Designing a minibinder against S-adenosylmethionine decarboxylase proenzyme

The target was S-adenosylmethionine decarboxylase proenzyme, the precursor of an enzyme of polyamine synthesis. Its site combined a positively charged helical surface with the exposed edge of a beta sheet.

Target sequence: MPIQNFRGNEMKHVLFTLYDCDEYLLDDEQFIRIILGEATKKMGATHLNTVTHKFEPQGVTAVTLLAESHMSIHTWPEKKMAVCDVFTCGISNPKRGAVHLGRKLKARDFTATVMDRSPARIEFQV

Starting binder, 68 residues: MDIIEELRELLRRSGVAKARFEFDPEEFSEDEIEEFLEEVFSLRDDGPELKLRWIDEDLKTVEIELEQ

Modelled complex:
Amino acid sequence: MPIQNFRGNEMKHVLFTLYDCDEYLLDDEQFIRIILGEATKKMGATHLNTVTHKFEPQGVTAVTLLAESHMSIHTWPEKKMAVCDVFTCGISNPKRGAVHLGRKLKARDFTATVMDRSPARIEFQV
Amino acid sequence: MDIIEELRELLRRSGVAKARFEFDPEEFSEDEIEEFLEEVFSLRDDGPELKLRWIDEDLKTVEIELEQ
Repeated sequence: MPIQNFRGNEMKHVLFTLYDCDEYLLDDEQFIRIILGEATKKMGATHLNTVTHKFEPQGVTAVTLLAESHMSIHTWPEKKMAVCDVFTCGISNPKRGAVHLGRKLKARDFTATVMDRSPARIEFQV
Repeated sequence: MDIIEELRELLRRSGVAKARFEFDPEEFSEDEIEEFLEEVFSLRDDGPELKLRWIDEDLKTVEIELEQ
């Protein structure tokens, strides 16, 4: 049995907040779209679509749909912060995506919770 | 032994791991820094919130805080 079949039930969710980011990068809708694409590749995930919205006077919200689930980011350039989540299943690695986003936004403080949302293992179920 | 295993053992023995790590740019590419950080995240799968703080302007020296 390939080990990959067992990992196909793995579902990890990284919830993270970025502090003291570069406020100009946080307000750059195109840059946000680019780094979400880079994160997708680093996670080994399959990109389906990215939707973004630029707020007045500032701020970006973006959601990337993946075959394996999603990523989202909301920025507050005036606070130099972003609130994000990356959820994937299978062999994709959401931690690589979260780390990449934090590094590219130049976050000086990074807090994260990694949650296991995999289905319960039921050994006696038929 | 490598630093990830040292953090794991410290966390196991004392319930807390705090460390400062300096990435020498001649030894670590950006990609390698990200790989190291991903391994740190893996120490906290389904655990308490982890914290990272970069103490230098070049984001090459990090303080890591983990709790059981």

The binder's second helix faced target Lys42 and the helix carrying Lys95, Arg96, Val99 and Arg103, while its second strand paired with target Arg108, Phe110 and Ala112. All structures were computed, and whether a mutation strengthened, weakened or preserved binding was likewise calculated rather than measured. Each round mutated the current lead, the best binder so far, and was compared with it.

In round 1, introducing R44M produced a predicted loss in binding. In the loop after the binder's second helix, Arg44 had only grazed target Val114, whereas methionine packed against Ala112, Thr113 and Val114. However, binder Phe41 lost its contacts with target Val14, Ala112 and Val114, suggesting that the new packing came at a neighbour's expense.

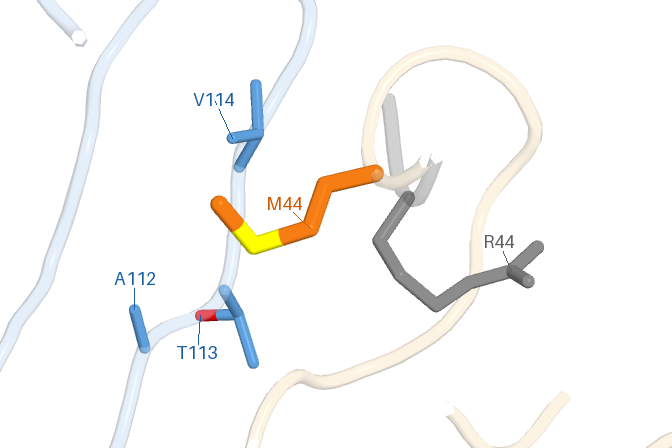
R44M beside target Ala112, Thr113 and Val114, with the old side chain gray, the new one orange and target residues blue. Here and below, any dashes link polar atoms that lie close in one sampled model; the description keeps to bonds found in a majority of the models.

Round 2 combined E30Y, L37I and F41I in that helix, which probably left the binder binding much less tightly. Tyr30 traded a salt bridge to target Arg103 for packing, and Ile37 kept Val99 but lost Arg103. Phe41 had covered a largely hydrophobic patch of target Val14, Lys95, Val99, Phe110, Ala112 and Val114, while Ile41 reached only Lys95. Uncovering this patch was a plausible cost, though no mutation was isolated.

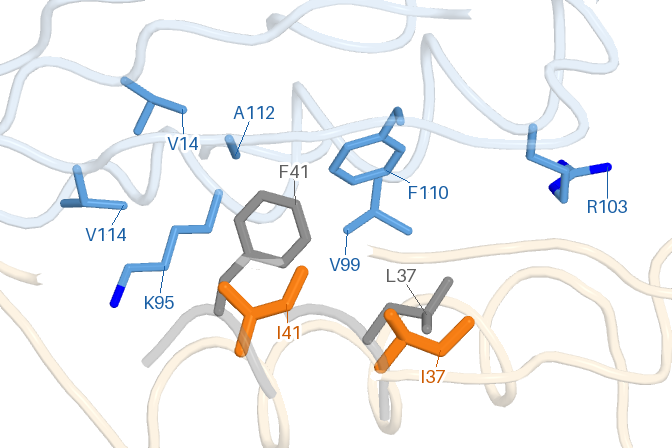
F41I and L37I with target Val14, Lys95, Val99, Arg103 and Phe110.

For L37F, F41Y and R44F in round 3, the model expected binding to fall steeply. The binder could not be placed reliably, so no new contacts could be read. Larger side chains at 37 and 41 may have crowded the surface around target Val99.

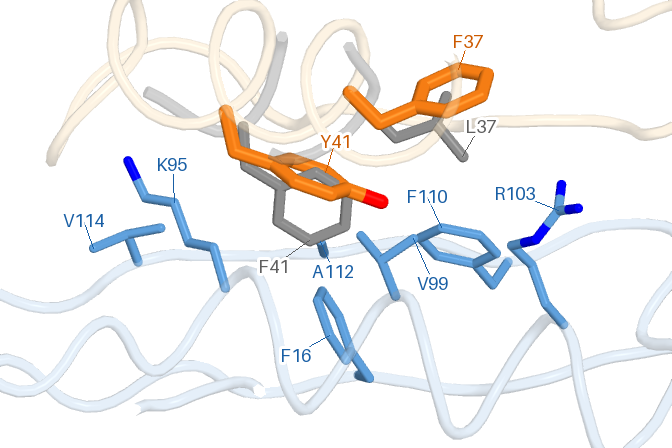
F41Y and L37F with target Phe16, Val99, Arg103 and Phe110.

Round 4 introduced L50I, L52F and K60V, producing a large predicted loss. Both strand positions kept their packing and backbone hydrogen bonds, 50 with target Ala112 and 52 with Phe110, and Val60 removed a positive charge near target Arg103. These changes did not explain the outcome, although binder Phe41, Ser42 and Asp45 lost some contacts elsewhere.

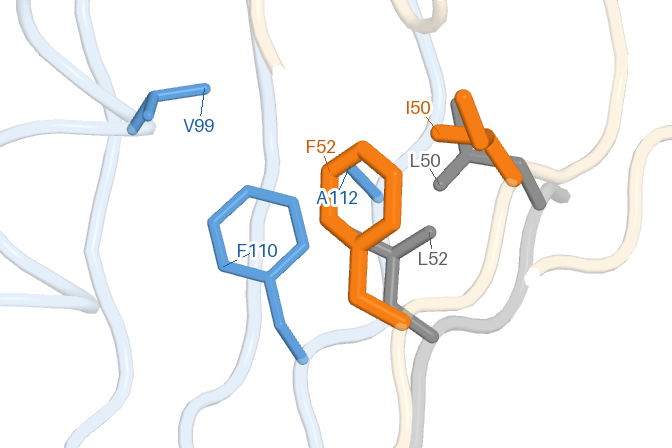
L52F and L50I with target Val99, Phe110 and Ala112.

In round 5, P48G probably left the binder binding more tightly. Near the start of the binder strand, proline had made no steady contact, and glycine only brushed target Ala112, Thr113 and Val114. Binder Leu50, however, gained packing on target Phe110. Glycine's small size and flexible backbone may have let the strand settle better. This variant became the current lead.

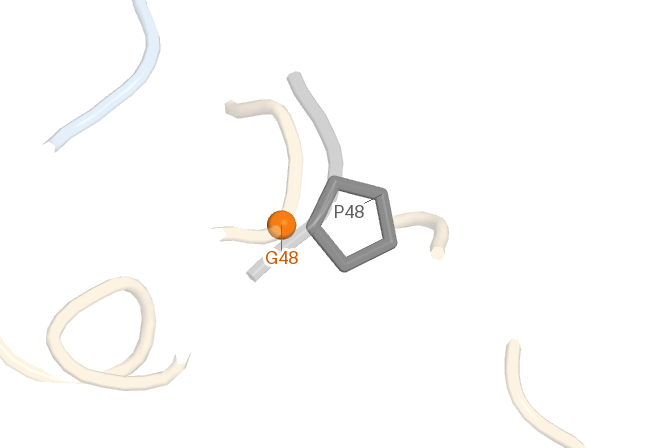
P48G, with no target residue close enough to be drawn.

For L37D with F41I in round 6, the model expected binding to drop sharply, and it found no dependable pose. Aspartate put a charge where leucine had packed on target Val99, and isoleucine shortened the side chain covering the hydrophobic patch. Either could have been costly.

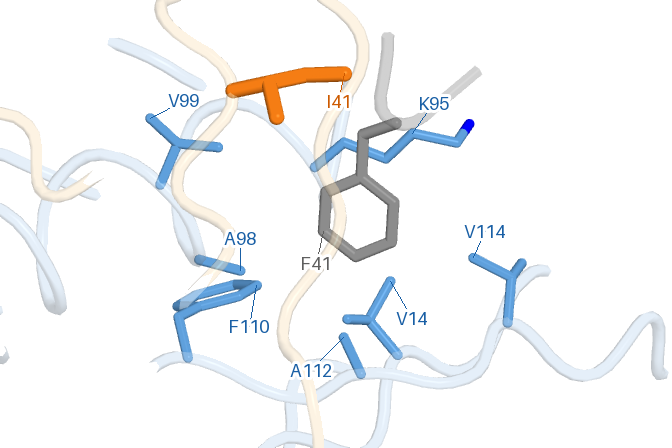
F41I, laid onto the current lead's pose, with target Val14, Lys95, Val99, Phe110 and Val114.

In round 7, G48A produced a large predicted loss. Alanine brushed the same target residues as glycine, so its direct contacts offered no explanation. Nearby, acidic binder Asp46 came close to acidic target Asp116. Since both proline and alanine fared worse than glycine, this position probably needed glycine's backbone freedom or its lack of a side chain.

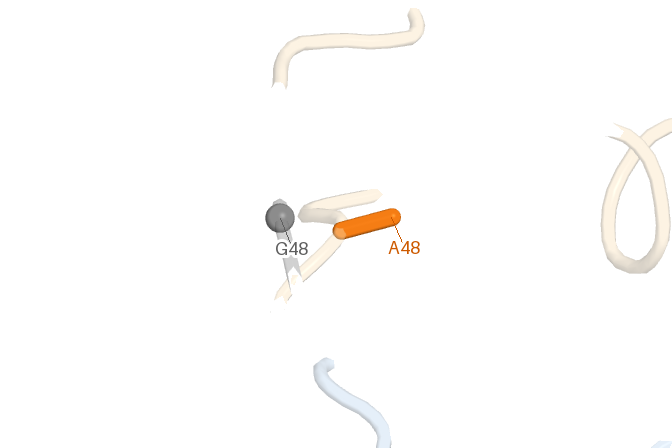
G48A, with no target residue near enough to appear.

Round 8 tested W54Y, which probably left binding about as tight as before. At the far end of the binder strand, tyrosine preserved tryptophan's packing on target Arg103 and Arg108 and its backbone hydrogen bonds to Arg108. It added a hydrogen bond to Arg103, but binder Leu50 lost its packing on target Phe110. Either ring seemed to suit the arginines, and the current lead stayed.

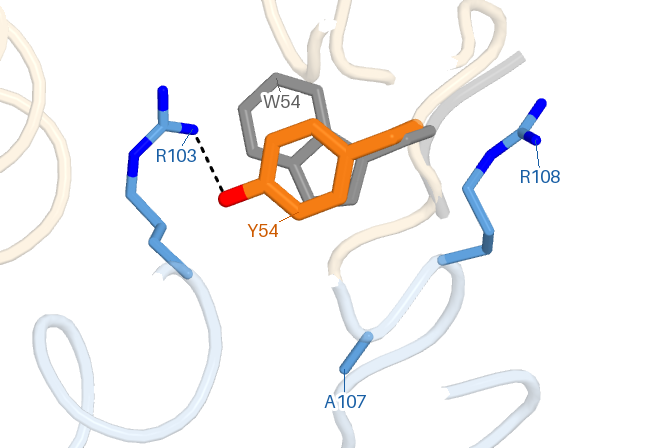
W54Y with target Arg103, Ala107 and Arg108.

For E49I, K51R and W54Y in round 9, the model expected binding to rise. Along the binder strand, Ile49 made only slight contact, as glutamate had, and Tyr54 again hydrogen-bonded to target Arg103. Lys51 had scarcely met the target, but the longer arginine formed a salt bridge with Asp109. Because W54Y alone had been neutral, the gain probably involved one or both of the other mutations. All three entered the current lead.

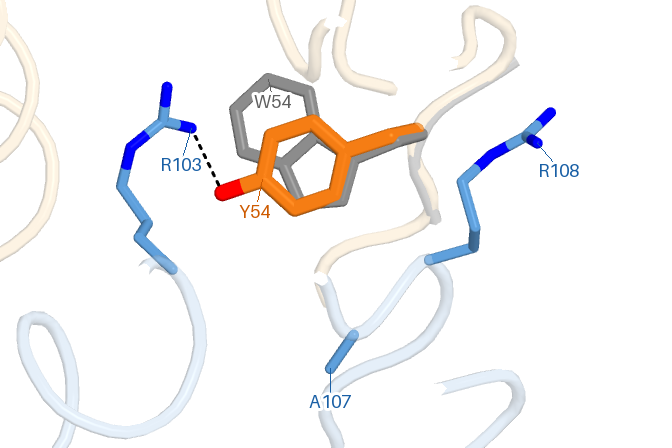
W54Y, one of this round's mutations, beside target Arg103, Ala107 and Arg108.

Round 10 introduced D56W and L59A into the loop after the strand, producing a large predicted loss. Asp56 had made a backbone hydrogen bond with target Arg108, while tryptophan spread across Arg103, Lys106, Ala107 and Arg108. Ala59 gave up leucine's packing on Arg103 and Lys106 and its backbone hydrogen bond to Arg103. The added bulk apparently could not replace what the original loop supplied.

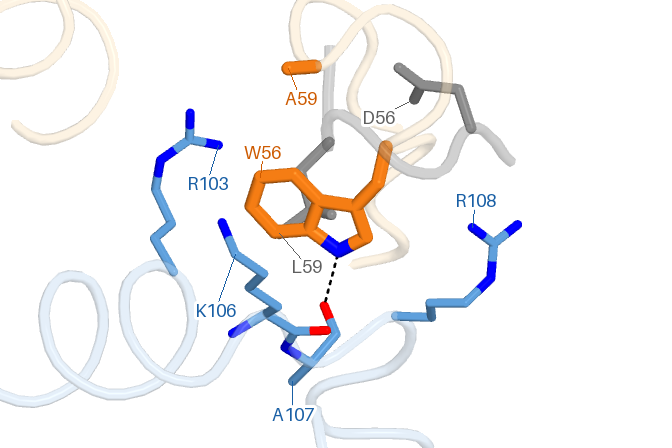
D56W and L59A with target Arg103, Lys106, Ala107 and Arg108.

In round 11, F41M with L52I probably left the binder binding far less tightly. Met41 kept target Lys95, Phe110 and Val114 but lost Val14 and Ala112. Ile52 retained leucine's contacts with Phe110, although neighbouring Leu50 lost its packing there. Poorer hydrophobic coverage may have mattered, but the two mutations could not be separated.

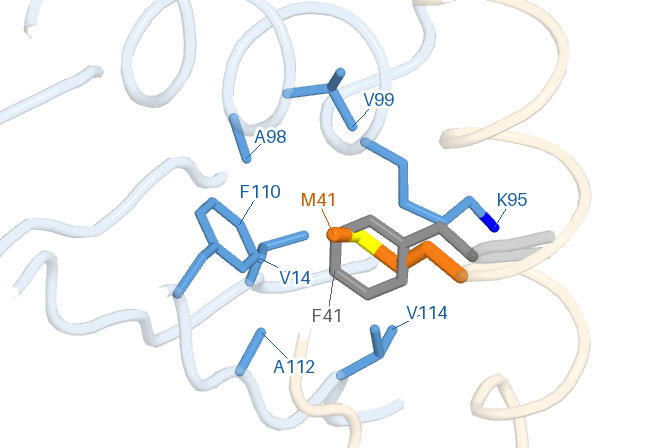
F41M with target Val14, Lys95, Phe110, Ala112 and Val114.

For E34I and L59E in round 12, the model expected binding to fall substantially. On the binder helix, Glu34 had formed a salt bridge with target Lys42 and a hydrogen bond with His100, and isoleucine offered only packing. Glu59 gained a salt bridge to Arg103 but lost leucine's contact with Lys106. Moving the acid from helix to loop seemed a poor exchange.

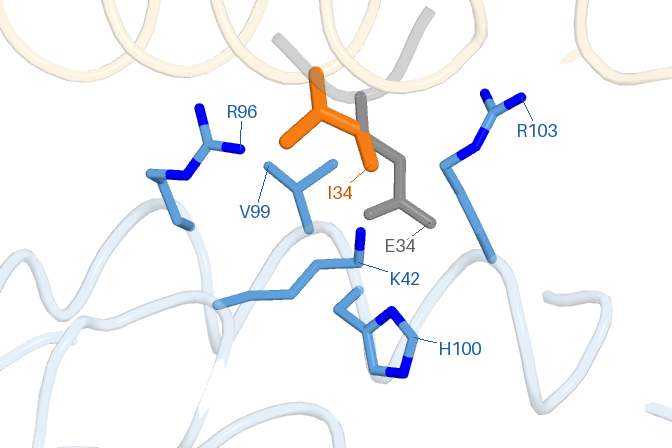
E34I with target Lys42, Arg96, Val99, His100 and Arg103.

Round 13 introduced E35L, E38P and L52F, producing a predicted loss. Position 35 only skimmed target Arg96 before and after, and Phe52 kept leucine's contacts with Phe110. Pro38 packed on Lys95, Arg96 and Val99 but lost glutamate's hydrogen bond to Asn93. Removing acids opposite a basic surface, or putting proline into a helix, could have contributed.

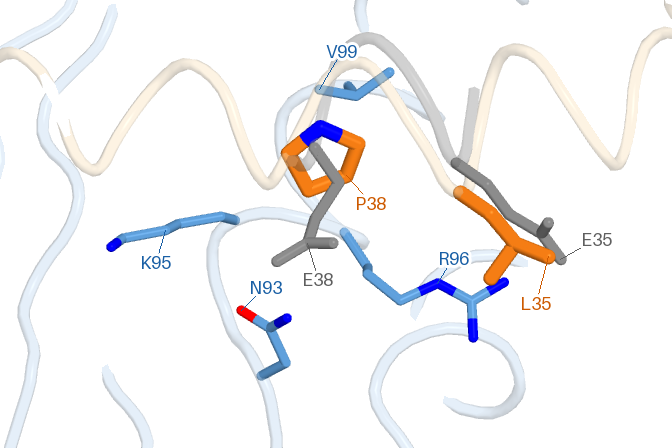
E38P and E35L with target Asn93, Lys95, Arg96 and Val99.

In round 14, E34D with L50E probably left binding much weaker, and the modelled complex was too uncertain to show contacts. Aspartate kept the charge at 34 but may have been too short to reach target Lys42 and His100. Glutamate at 50 put a charge where leucine had rested against hydrophobic Phe110.

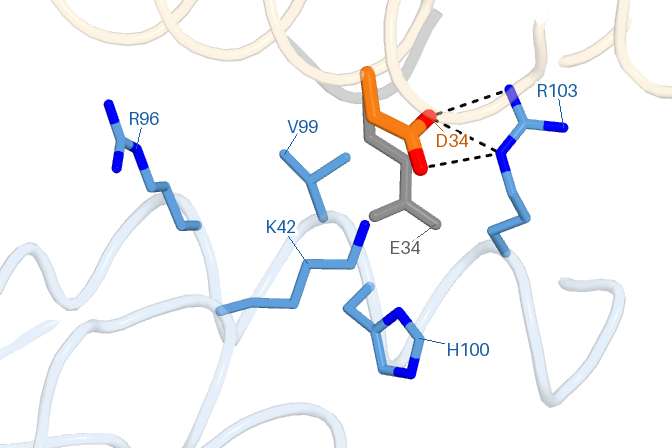
E34D with target Lys42, Val99 and His100.

For L37R and L52M in round 15, the model expected binding to fall heavily, again without a trustworthy pose. The leucines had packed on target Val99 and Phe110, respectively. Arginine brought a positive charge toward an already basic helix, a plausible penalty, while methionine's share remained unknown.

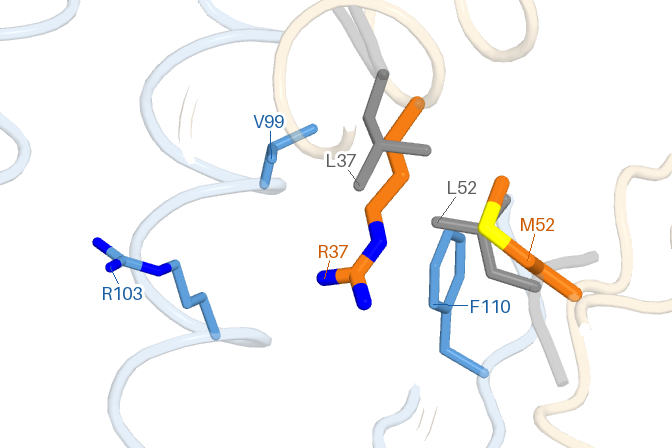
L52M and L37R with target Val99, Arg103 and Phe110.

Round 16 introduced F41M and R44V, producing a predicted gain. Met41 packed on target Val14, Lys95, Phe110 and Val114, giving up only Ala112. Val44 packed on Val114, which arginine had merely grazed, and binder Asp46 gained a hydrogen bond to the backbone of target Asp116. Unlike Met44 in round 1, compact valine may have added packing without disturbing position 41. Since F41M had fared badly alongside L52I, its value may have depended on its partner. Both mutations were kept.

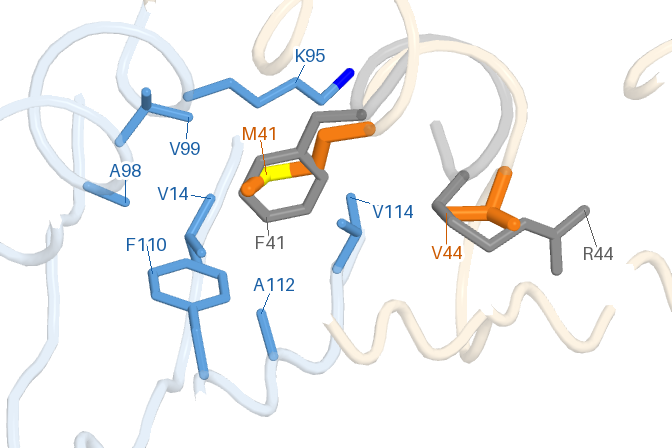
F41M and R44V with target Val14, Lys95, Phe110, Ala112 and Val114.

This variant was the best overall, carrying F41M, R44V, P48G, E49I, K51R and W54Y. Its interface was modelled with confidence, and it was predicted to bind far better than the starting binder.

Final sequence: MDIIEELRELLRRSGVAKARFEFDPEEFSEDEIEEFLEEVMSLVDDGGILRLRYIDEDLKTVEIELEQ

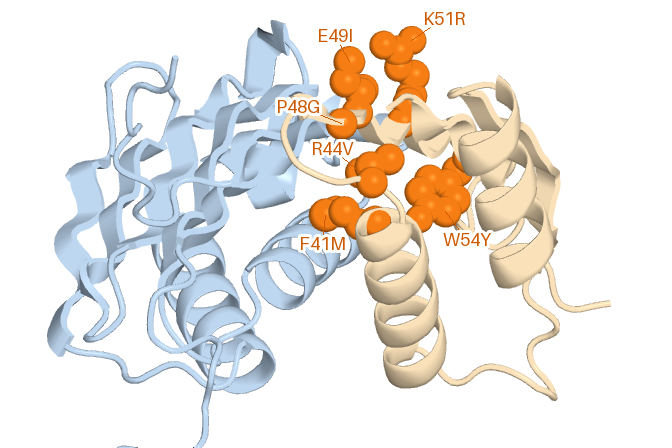
The whole final complex, with the target pale blue, the binder pale orange and side chains that differ from the start shown as orange spheres.

Against the target's helical surface, the predictions favored a binder with acids flanking a hydrophobic core. Binder Glu30 paired with target Arg103, Asp31 with Lys42 and Arg96, Glu34 with Lys42 and His100, and Glu38 with Asn93. The core was Leu37 on target Val99 and a long hydrophobic side chain at 41 over Val14, Phe110 and Val114, either phenylalanine or, better still, methionine together with Val44.

Along the sheet edge, they favored backbone pairing from target Arg108 to Val114, with glycine at binder position 48, leucines at 50 and 52 against Phe110, Arg53 opposite Asp109, and tyrosine or tryptophan at 54 against Arg108. Binder Leu59 covered target Arg103 and Lys106. Arg51 was retained, though its salt bridge was not evident in the final complex.

The clearest things to avoid were alanine or proline at 48 and methionine at 44 alongside Phe41. With less certainty, because these came in combinations, the predictions also disfavored charges at 37 or 50, isoleucine or tyrosine at 41, proline at 38, and replacing Glu34, Leu52 or Leu59.